# Shaping a minibinder against ribosomal protein L40

A tyrosine marks this binding site, with a leucine-rich loop and an unusual run of four methionines nearby. It belongs to the target, a sequence annotated as 60S ribosomal protein L40 from Sordariomycetes, possibly one domain of the protein. Every structure and binding effect described here is computed, and none has been measured.

Target sequence: MALAGRVVLITGGSNGIGKACIERLARDGASVVINYYSDEAGANALVSSIGEERALAVQADASTMNGITKLINETVKKFDHIDVVMANAAMMMMRNVENTTEKDFDTMFNLNVKGPYFLAQKAAPHIRDGGSIIFVSTGICHHSLVLPEYLLYASTKGAIEQMTRVMSKGLASKGITVNAVGPGPTATELFFKGKSEAQIEALKKMNPFGRFGEPAEIANVVAFLAGPDSRWVSGQTYLVNGGTMV

Starting binder: MKEYVDEILDIFLNNNDSDKIKKVYNKLKKPEDKDKLIVKSLERLAEQGLNEKGFLLHQLFAAFDFDVQRV

Backbone model:
């Protein structure tokens, strides 16, 4: 199995894209640490499905130093090392130049930027040679038609993309690659919430392929970046969106 | 309904004023009428070949009812 003996830590791992990544990497032989904030049931279901010998659920606030320290300590306690970190936990608020409050700014930057930054920093001493750090960005950072209401969110993901480029250089001497994935609209429970069937059908027409991406299709790219075939891929952002945002 | 869609798209495509879009959106009181507005606006953008703008407009509509999304 391509990931046998590898230890993978994913924040926001209990649902959506994070869950699909956990499932895929475990199926490829990895041991997985599933961080969740509030979705204990989802995280525990994944542990039961994978088995406690190769899966660990850890409740932690990935926006805080205490939460990050807990995640690293529990991972190392259970599995002795780390090979792959995916900083997937994030949030989005629609804020423009007029309505961004300091509180909203701090909340978004703490989870979307500070969390990934220090997760990578704290994990790096434990990541073995040939390891991988995977950040999550967005096609919005590359879209010339971006709405002003994306100011705050896109700013956090712009920071992520720059961290990806620069951190890849700083960790190369440890044999660690650093990349980002930028998903588009993806068929997750969160994406469907609050949408009628008519809205969903209309949204499918917005994609060149006439459908949404599946979480597993994002997980396929993550598996490539987490595995041995991507050792010369570093500092890159991969937009995985069926051509919706190019 | 047509007049609401026309107004939304005129605002969105020409001056992108989210506050004006929200005001038109909130003139419709029934959830099913809001749903029809969303669907017809997206369909009109697709008919014009403006599909990428459809995702952006939809996210704006969603933000009127939900402020924070956590992964």
């Amino acid at each position: 199995m391509a990931l046998a003996g590898r230890v993978v830590l994913i924040t926001g791992g209990s649902n959506g894209i994070g869950k699909a990544c956990i499932e895929r990497l475990a199926r490829d032989g990895a041991s997985v640490v599933i961080n969740y904030y509030s979705d204990e049931a989802g995280a525990n279901a994944l542990v039961s499905s994978i088995g406690e010998e190769r899966a660990l659920a850890v409740q932690a606030d990935a926006s805080t130093m205490n939460g990050i320290t807990k995640l690293i300590n529990e991972t190392v306690k259970k599995f002795d090392h780390i090979d792959v970190v995916m900083a997937n936990a994030a949030m989005m608020m629609m804020r423009n130049v007029e309505n961004t409050t300091e509180k909203d700014f701090d909340t978004m930057f703490n989870l979307n930027v500070k969390g990934p930054y220090f997760l990578a920093q704290k994990a790096a001493p434990h990541i073995r040679d040939g390891g991988s750090i995977i950040f999550v960005s967005t096609g919005i950072c590359h879209h010339s038609l971006v709405l002003p209401e994306y100011l705050l969110y896109a700013s956090t993901k712009g920071a992520i993309e720059q961290m990806t480029r620069v951190m890849s250089k700083g960790l190369a001497s440890k044999g660690i690659t650093v990349n980002a994935v930028g998903p588009g609209p993806t068929a997750t429970e969160l994406f469907f919430k609050g949408k009628s069937e008519a809205q969903i059908e209309a949204l499918k027409k917005m994609n060149p392929f006439g459908r949404f991406g599946e979480p597993a299709e994002i997980a396929n790219v993550v598996a490539f970046l987490a595995g041995p075939d991507s050792r010369w891929v570093s500092g890159q952002t991969y937009l995985v969106n069926g051509g919706t945002m190019v | 309904m047509k007049e609401y869609v026309d107004e939304i798209l005129d605002i969105f495509l020409n001056n992108n004023d989210s506050d004006k879009i929200k005001k038109v959106y909130n003139k419709l009181k029934k959830p099913e009428d809001k749903d029809k507005l969303i669907v017809k606006s997206l369909e009109r953008l697709a008919e014009q070949g403006l599909n990428e703008k459809g995702f952006l407009l939809h996210q704006l509509f969603a933000a009127f009812d939900f402020d924070v999304q956590r992964v």

The binder has 71 residues, forming four helices and a short tail. Helix 3 lies along the target helix carrying Q199 and L203. Helix 4 runs from target M206 past L145, L147 and the tyrosine, Y150, while the tail follows the target's methionine loop, M91 to M94. All mutations are in the binder, and each variant is built on the best design so far and compared with it.

## The contacts around target Q199

The first variant is I to A at position 38, and the predicted verdict is a loss. Binder I38, on helix 3, rests against target Q199, which alanine hardly reaches. Binder K53 also loses its contact with target L145. The larger side chain probably helps seat helix 3, and I38 stays.

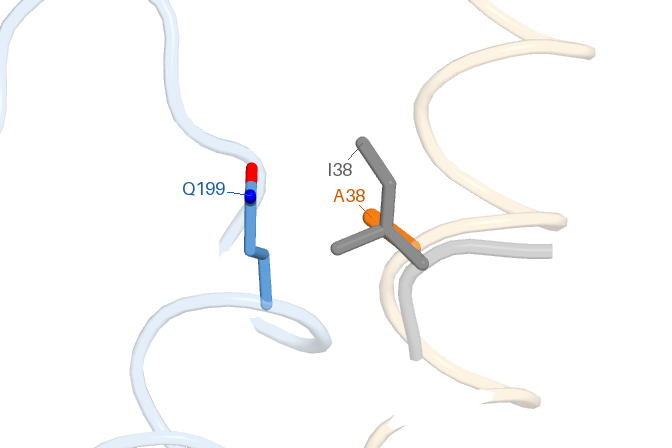
I to A at position 38 beside target Q199, with the old side chain gray, the new one orange and the target's residues blue. The close-ups each come from a single predicted structure, whose polar contacts are dashed; the text counts only contacts that most of the models share.

The model says H to L at position 58 weakens the interface. Binder H58, on helix 4, lies against target K195 and L203 and hydrogen bonds to Q199. Leucine has neither a ring nor polar side-chain atoms, but the variant cannot be placed reliably on the target, so which difference matters is unclear. The mutation is dropped.

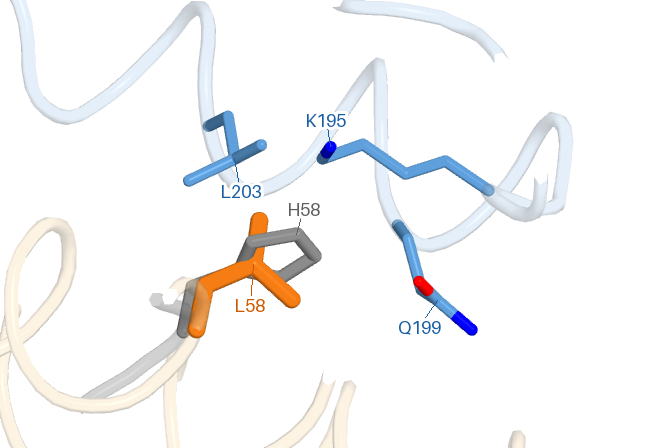
H to L at position 58, with target K195, Q199 and L203.

A binder with D to T at position 35, L to I at position 60 and R to K at position 70 is a weaker predicted hit than the best design so far. Beforehand, binder D35 hydrogen bonds to target S196 and Q199, L60 touches target E149, and R70 leans on target M91. The variant has no dependable bound structure, and the loss cannot be assigned to one mutation. None is kept.

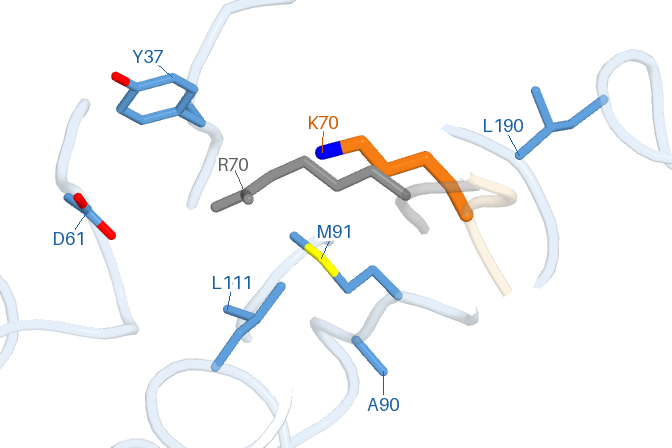
R to K at position 70, with target residues including A90, M91, L111 and L190.

## Helix 4 and the tail

With N to K at position 51 and D to S at position 67 in place, the binder is expected to bind as before. Binder K51 still touches target M206 but gives up asparagine's hydrogen bond to the backbone of target K205. Binder S67 only grazes target R95, with which aspartate forms a salt bridge. Neither polar link seems essential, perhaps because water can replace them. The pair is not carried forward.

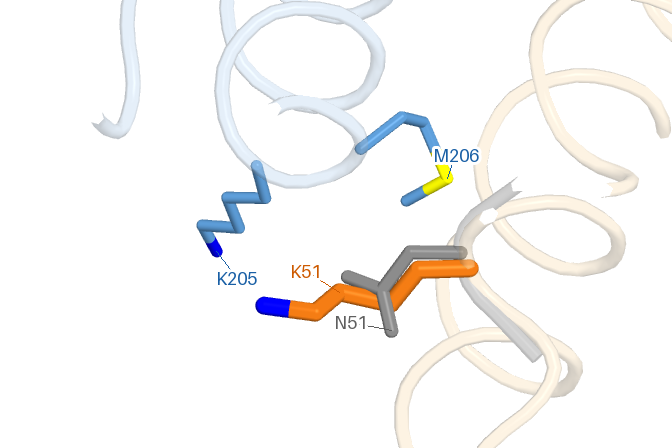
N to K at position 51, with target K205 and M206.

Set against the best design so far, L to H at position 56 is predicted to bind more strongly. Binder L56 makes only nonpolar contacts, with target L145, L147 and Y150. Histidine still lies against L147 and Y150, reaches target H143 and M245, and hydrogen bonds to both H143 and Y150. Binder E52 gains a hydrogen bond to target H143 as well.

The likely lesson is that a largely hydrophobic patch can hold polar groups in need of partners. Histidine offers a flat ring for packing and two nitrogens for hydrogen bonding. H56 is carried forward.

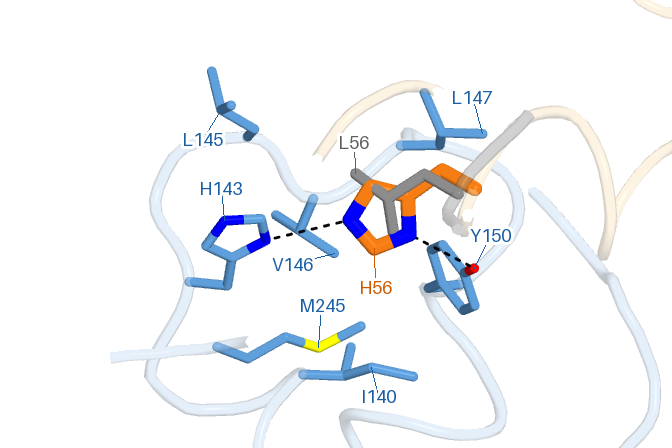
L to H at position 56, among target H143, L145, L147, Y150 and M245.

With V to I at position 71, computed affinity is on par with the best design so far. Binder V71, at the tip of the tail, touches target A90, M91, M92 and Y153. Isoleucine settles on A90 and shows a backbone hydrogen bond to it. This looks like an even trade, and valine stays.

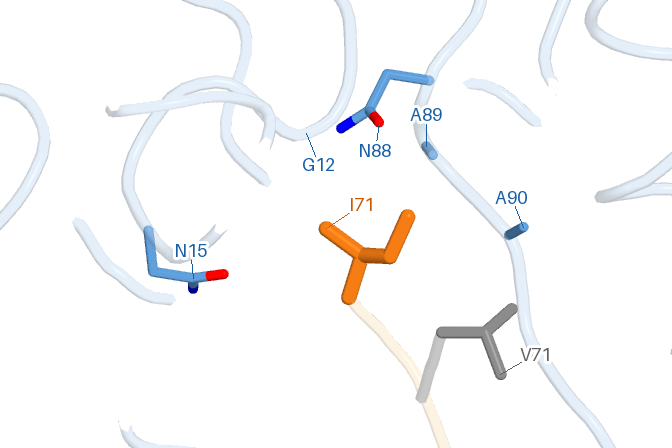
V to I at position 71 near target N88, A89 and A90, with the old binder laid onto the new pose.

For V to Y at position 68, the predicted verdict is neutral. Binder V68 sits against target M91 and M93, whereas tyrosine merely brushes M92 and M93. Binder E52 also stops packing against target H143. The contacts do not explain why these losses cost nothing, and the mutation is set aside.

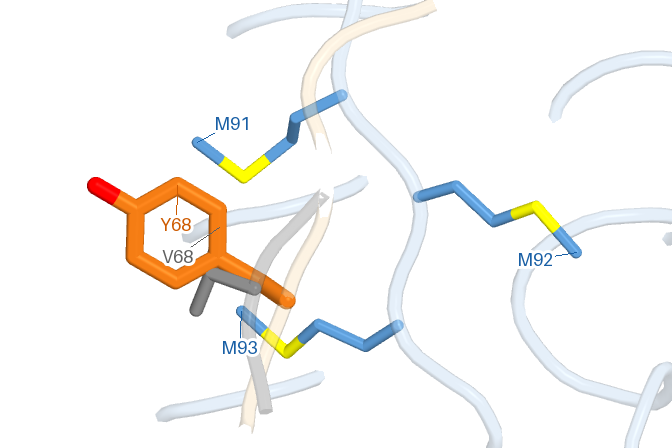
V to Y at position 68, with target M91, M92 and M93.

According to the model, N to Y at position 51 with V to A at position 71 weakens the interface. Binder Y51 touches target M206 without bonding to the K205 backbone. Binder A71 makes a backbone hydrogen bond to target A90 but has none of valine's packing, and binder F55 loses target L203. Since the K205 bond also disappears in the neutral K51 variant, lost packing is a plausible cause, although neither mutation is tested alone. Both are discarded.

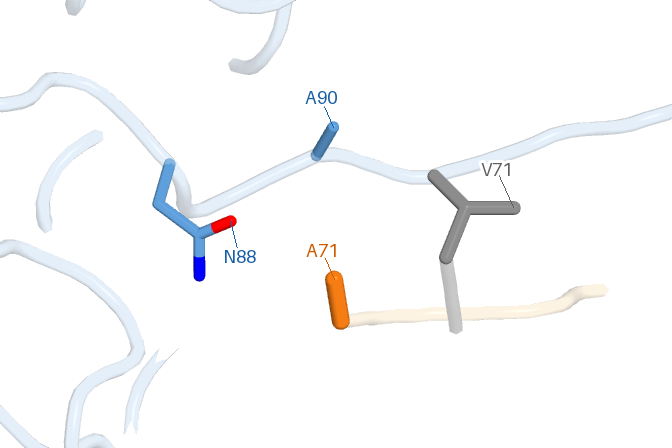
V to A at position 71 near target N88 and A90, with the old binder superimposed on the new pose.

## Helices 3 and 4 along target S196 to M206

A binder with D to H at position 35 is a far weaker predicted hit than the best design so far. Binder D35 hydrogen bonds to target S196 and Q199, near the start of a target helix, where a small, negatively charged side chain is often favorable. Histidine is bulkier and lacks that charge, so it may fit poorly. With no trustworthy placement for the variant, this remains an inference. D35 stays.

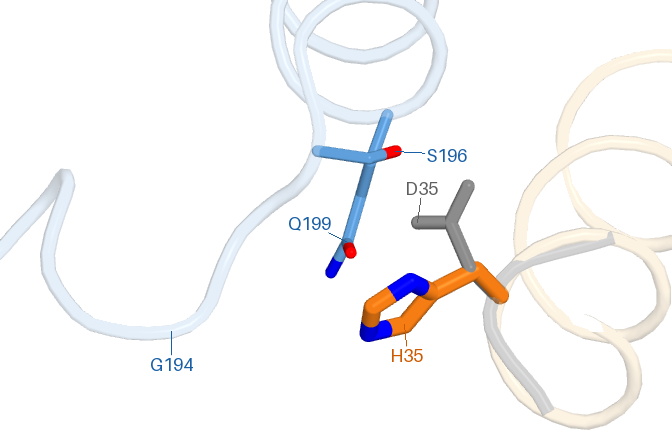
D to H at position 35, with target G194, S196 and Q199.

Once G to M at position 54 is introduced, the binder is predicted to hold the target more loosely. Binder G54 scarcely meets target M206, while methionine lies against both K205 and M206. Next door, however, binder F55 exchanges target L203 and N207 for M245. Binder E52 loses its packing against target H143, and binder R70 picks up target M91 and L111. The added bulk may shift helix 4 away from more useful contacts, so filling a gap need not help. Glycine is retained.

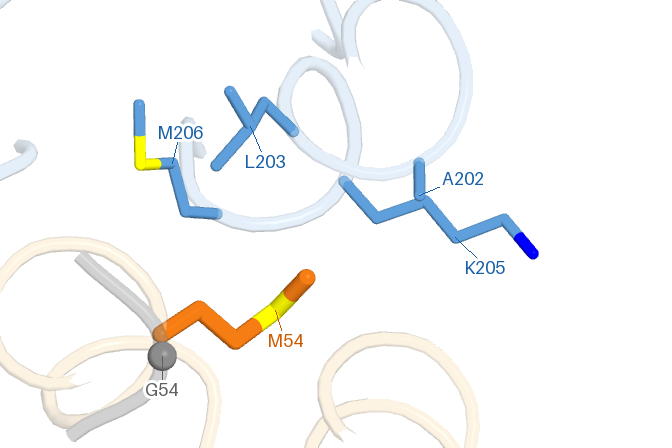
G to M at position 54, with target A202, L203, K205 and M206.

Compared with the best design so far, A to H at position 46 gives stronger predicted binding. Binder A46, on helix 3, is almost out of reach of target M206, and histidine extends to rest on K205 and M206. Binder R70 gains target M91, while binder E52 loses target L145. Methionine at position 54 reaches the same two target residues, so direction seems to matter: from helix 3, they can apparently be covered without disturbing binder F55. H46 is carried forward.

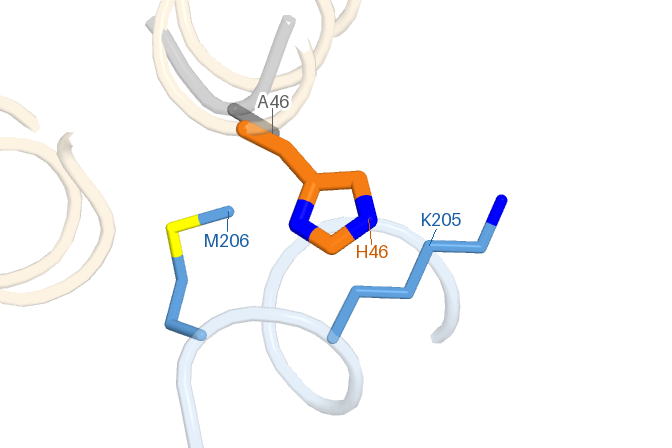
A to H at position 46, with target K205 and M206.

In silico, D to E at position 65 leaves predicted affinity level with the best design so far. Neither side chain makes a lasting contact with the target, although binder E52 regains target L145. Little effect is expected when a mutation preserves charge away from the interface. D65 stays.

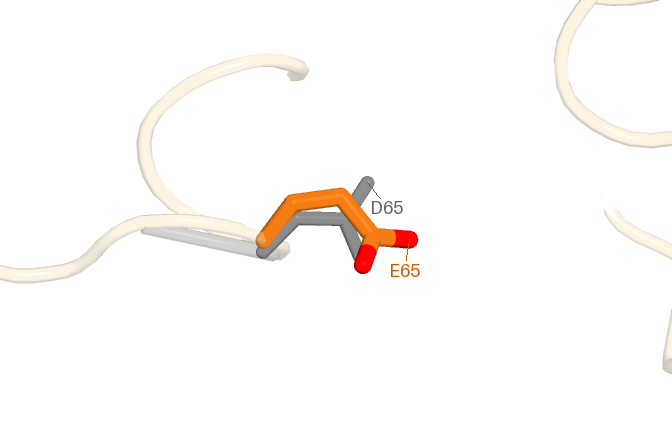
D to E at position 65, with no target residue close enough to draw.

The next variant combines D to E at position 35, L to F at position 60 and V to R at position 71, and the predicted verdict is a large loss. Binder E35 keeps the hydrogen bond to target S196 but not the one to Q199, and binder H58 loses Q199 too. Binder F60 adds target M94 and L147 to its contact with E149. Binder R71 bonds to the backbones of target N88 and A90, but gives up valine's packing and brings its positive charge close to target K157.

Charge repulsion and the disrupted bonds around target Q199 could both contribute. The effect of F60 cannot be separated from theirs, and all three mutations are dropped.

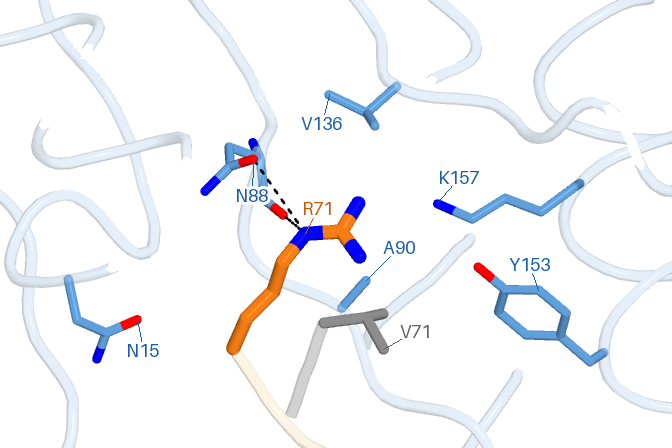
V to R at position 71 near target N88, A90, Y153 and K157, with the old binder laid onto the new pose.

The model predicts that F to W at position 55, A to D at position 62 and V to I at position 71 together strengthen the interface. Binder F55 touches target P185, M206, N207 and T244, whereas the larger tryptophan meets P185, F191, L203 and M245, a more uniformly hydrophobic set. Binder D62 forms a salt bridge with target K195 where alanine has no stable contact, and binder I71 adds target Y153. Meanwhile, binder H58 loses its packing against target Q199, and binder Q59 leaves target M92 and M94.

Because I71 alone is neutral in an earlier design, W55 and D62 are the likelier contributors, but neither is isolated. All three are carried forward.

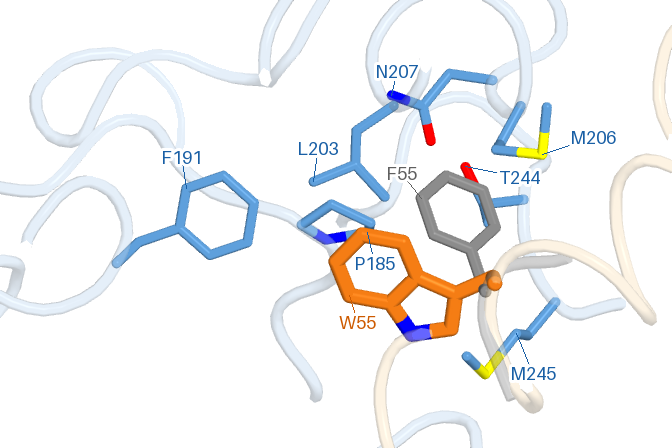
F to W at position 55, among target P185, F191, L203, M206, N207, T244 and M245.

A binder carrying D to Q at position 35 and N to D at position 51 is modelled as a weaker hit than the best design so far. Binder Q35 preserves the hydrogen bonds to target S196 and Q199. Binder D51 touches target M206 but loses the bond to the K205 backbone, and M206 trades binder H46 for L42. Aspartate's charge or short reach may matter at position 35, or a negative charge may be unwelcome at position 51. This variant cannot distinguish them, and neither mutation is kept.

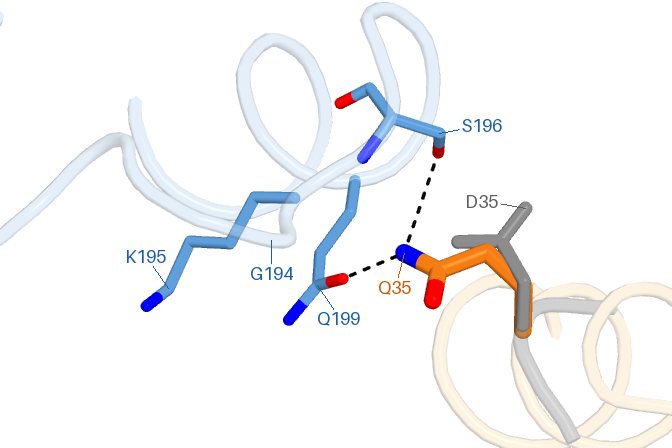
D to Q at position 35, with target G194, K195, S196 and Q199.

## Between target K195 and the methionine loop

With H to F at position 58 and Q to Y at position 59, the binder is predicted to grip the target more tightly. Binder H58 by now has no hydrogen bond to target Q199, and phenylalanine takes over its packing against K195 and L203. Binder Q59 touches target Y150, whereas tyrosine lies on M92 and M94. Binder Q69 also settles against those methionines and bonds to the M94 backbone.

Aromatic rings pair well with methionine and with the hydrocarbon parts of lysine and leucine. That packing may outweigh the polar links that disappear: binder N51 to target K205, binder D62 to target K195, and binder I71 to target A90. Both mutations are carried forward, and the credit belongs to the pair.

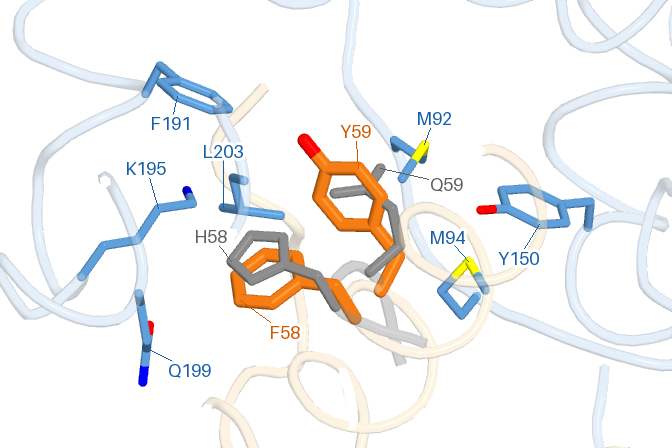
H to F at position 58 and Q to Y at position 59, with target residues including M92, M94, Y150, K195 and L203.

Against the best design so far, D to S at position 67 is predicted to be equivalent. The salt bridge from binder D67 to target R95 gives way to hydrogen bonds from serine's side chain and backbone, and binder N51 regains its bond to target K205. As the earlier variant containing S67 suggests, the charge seems dispensable. D67 stays.

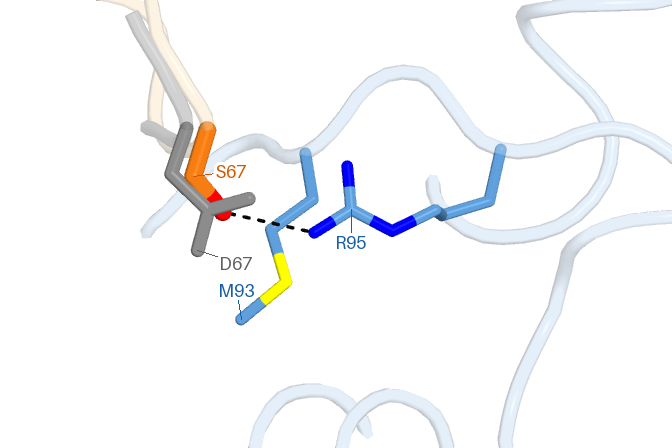
D to S at position 67, with target M93 and R95.

With F to Y at position 58 and Q to K at position 69, computed affinity declines relative to the best design so far. Binder Y58 keeps the ring's packing and adds a hydrogen bond to target K195. Binder K69 retains the backbone pairing with target M92 but loses glutamine's other contacts with M92 and M94. Binder Y59 leaves those methionines too, and binder R70 loses target L190, although binder I71 recovers target A90 and Y153. Uncovering the methionines probably costs more than the new contacts return, but either mutation could cause it. Both are dropped.

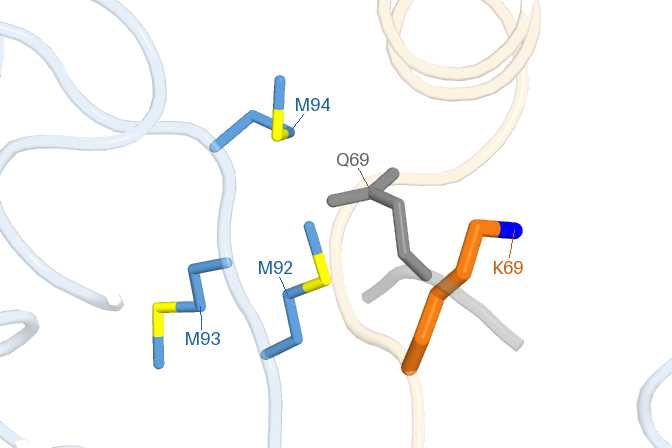
Q to K at position 69, with target M92, M93 and M94.

## The whole interface

The best design overall carries A to H at position 46, F to W at position 55, L to H at position 56, H to F at position 58, Q to Y at position 59, A to D at position 62 and V to I at position 71. It is predicted to be far better than the starting binder, and its interface is modelled with confidence.

Final binder: MKEYVDEILDIFLNNNDSDKIKKVYNKLKKPEDKDKLIVKSLERLHEQGLNEKGWHLFYLFDAFDFDVQRI

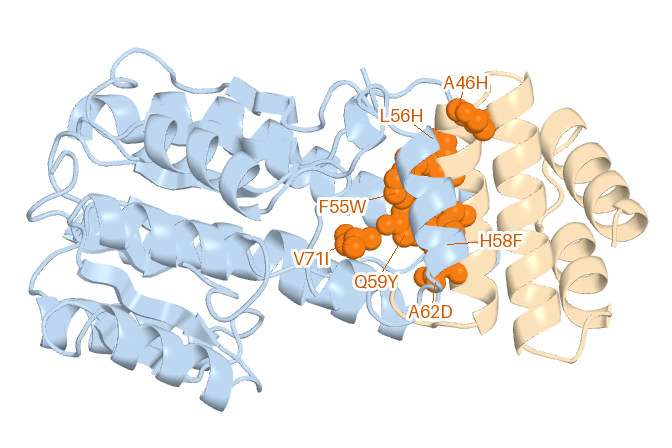
The whole final complex, with the target pale blue, the binder pale orange and the side chains that differ from the start as orange spheres.

The predictions favor an interface built around rings on the binder's helix 4. The clearest case is histidine at position 56, which combines packing with hydrogen bonds to target H143 and Y150. Tryptophan at 55 fits among target P185, F191, L203 and F212, phenylalanine at 58 covers target K195 and L203, and tyrosine at 59 covers target M92 and M94. These three are supported only by combined mutations.

On helix 3, the predictions favor aspartate at 35 for target S196 and Q199, isoleucine over alanine at 38, and histidine at 46 against target K205 and M206. In the tail, they lean toward glutamine at 69 along the methionine loop and valine or isoleucine at 71. Binder positions 65, 67 and 68 tolerate the replacements tried, and the salt bridge from D62 does not persist.

The single mutations to avoid are histidine at 35, alanine at 38, methionine at 54 and leucine at 58. Less directly, the predictions also argue against the other replacements tried for binder D35, a positive charge beside target K157, and changes that gain a hydrogen bond while uncovering the target's methionines.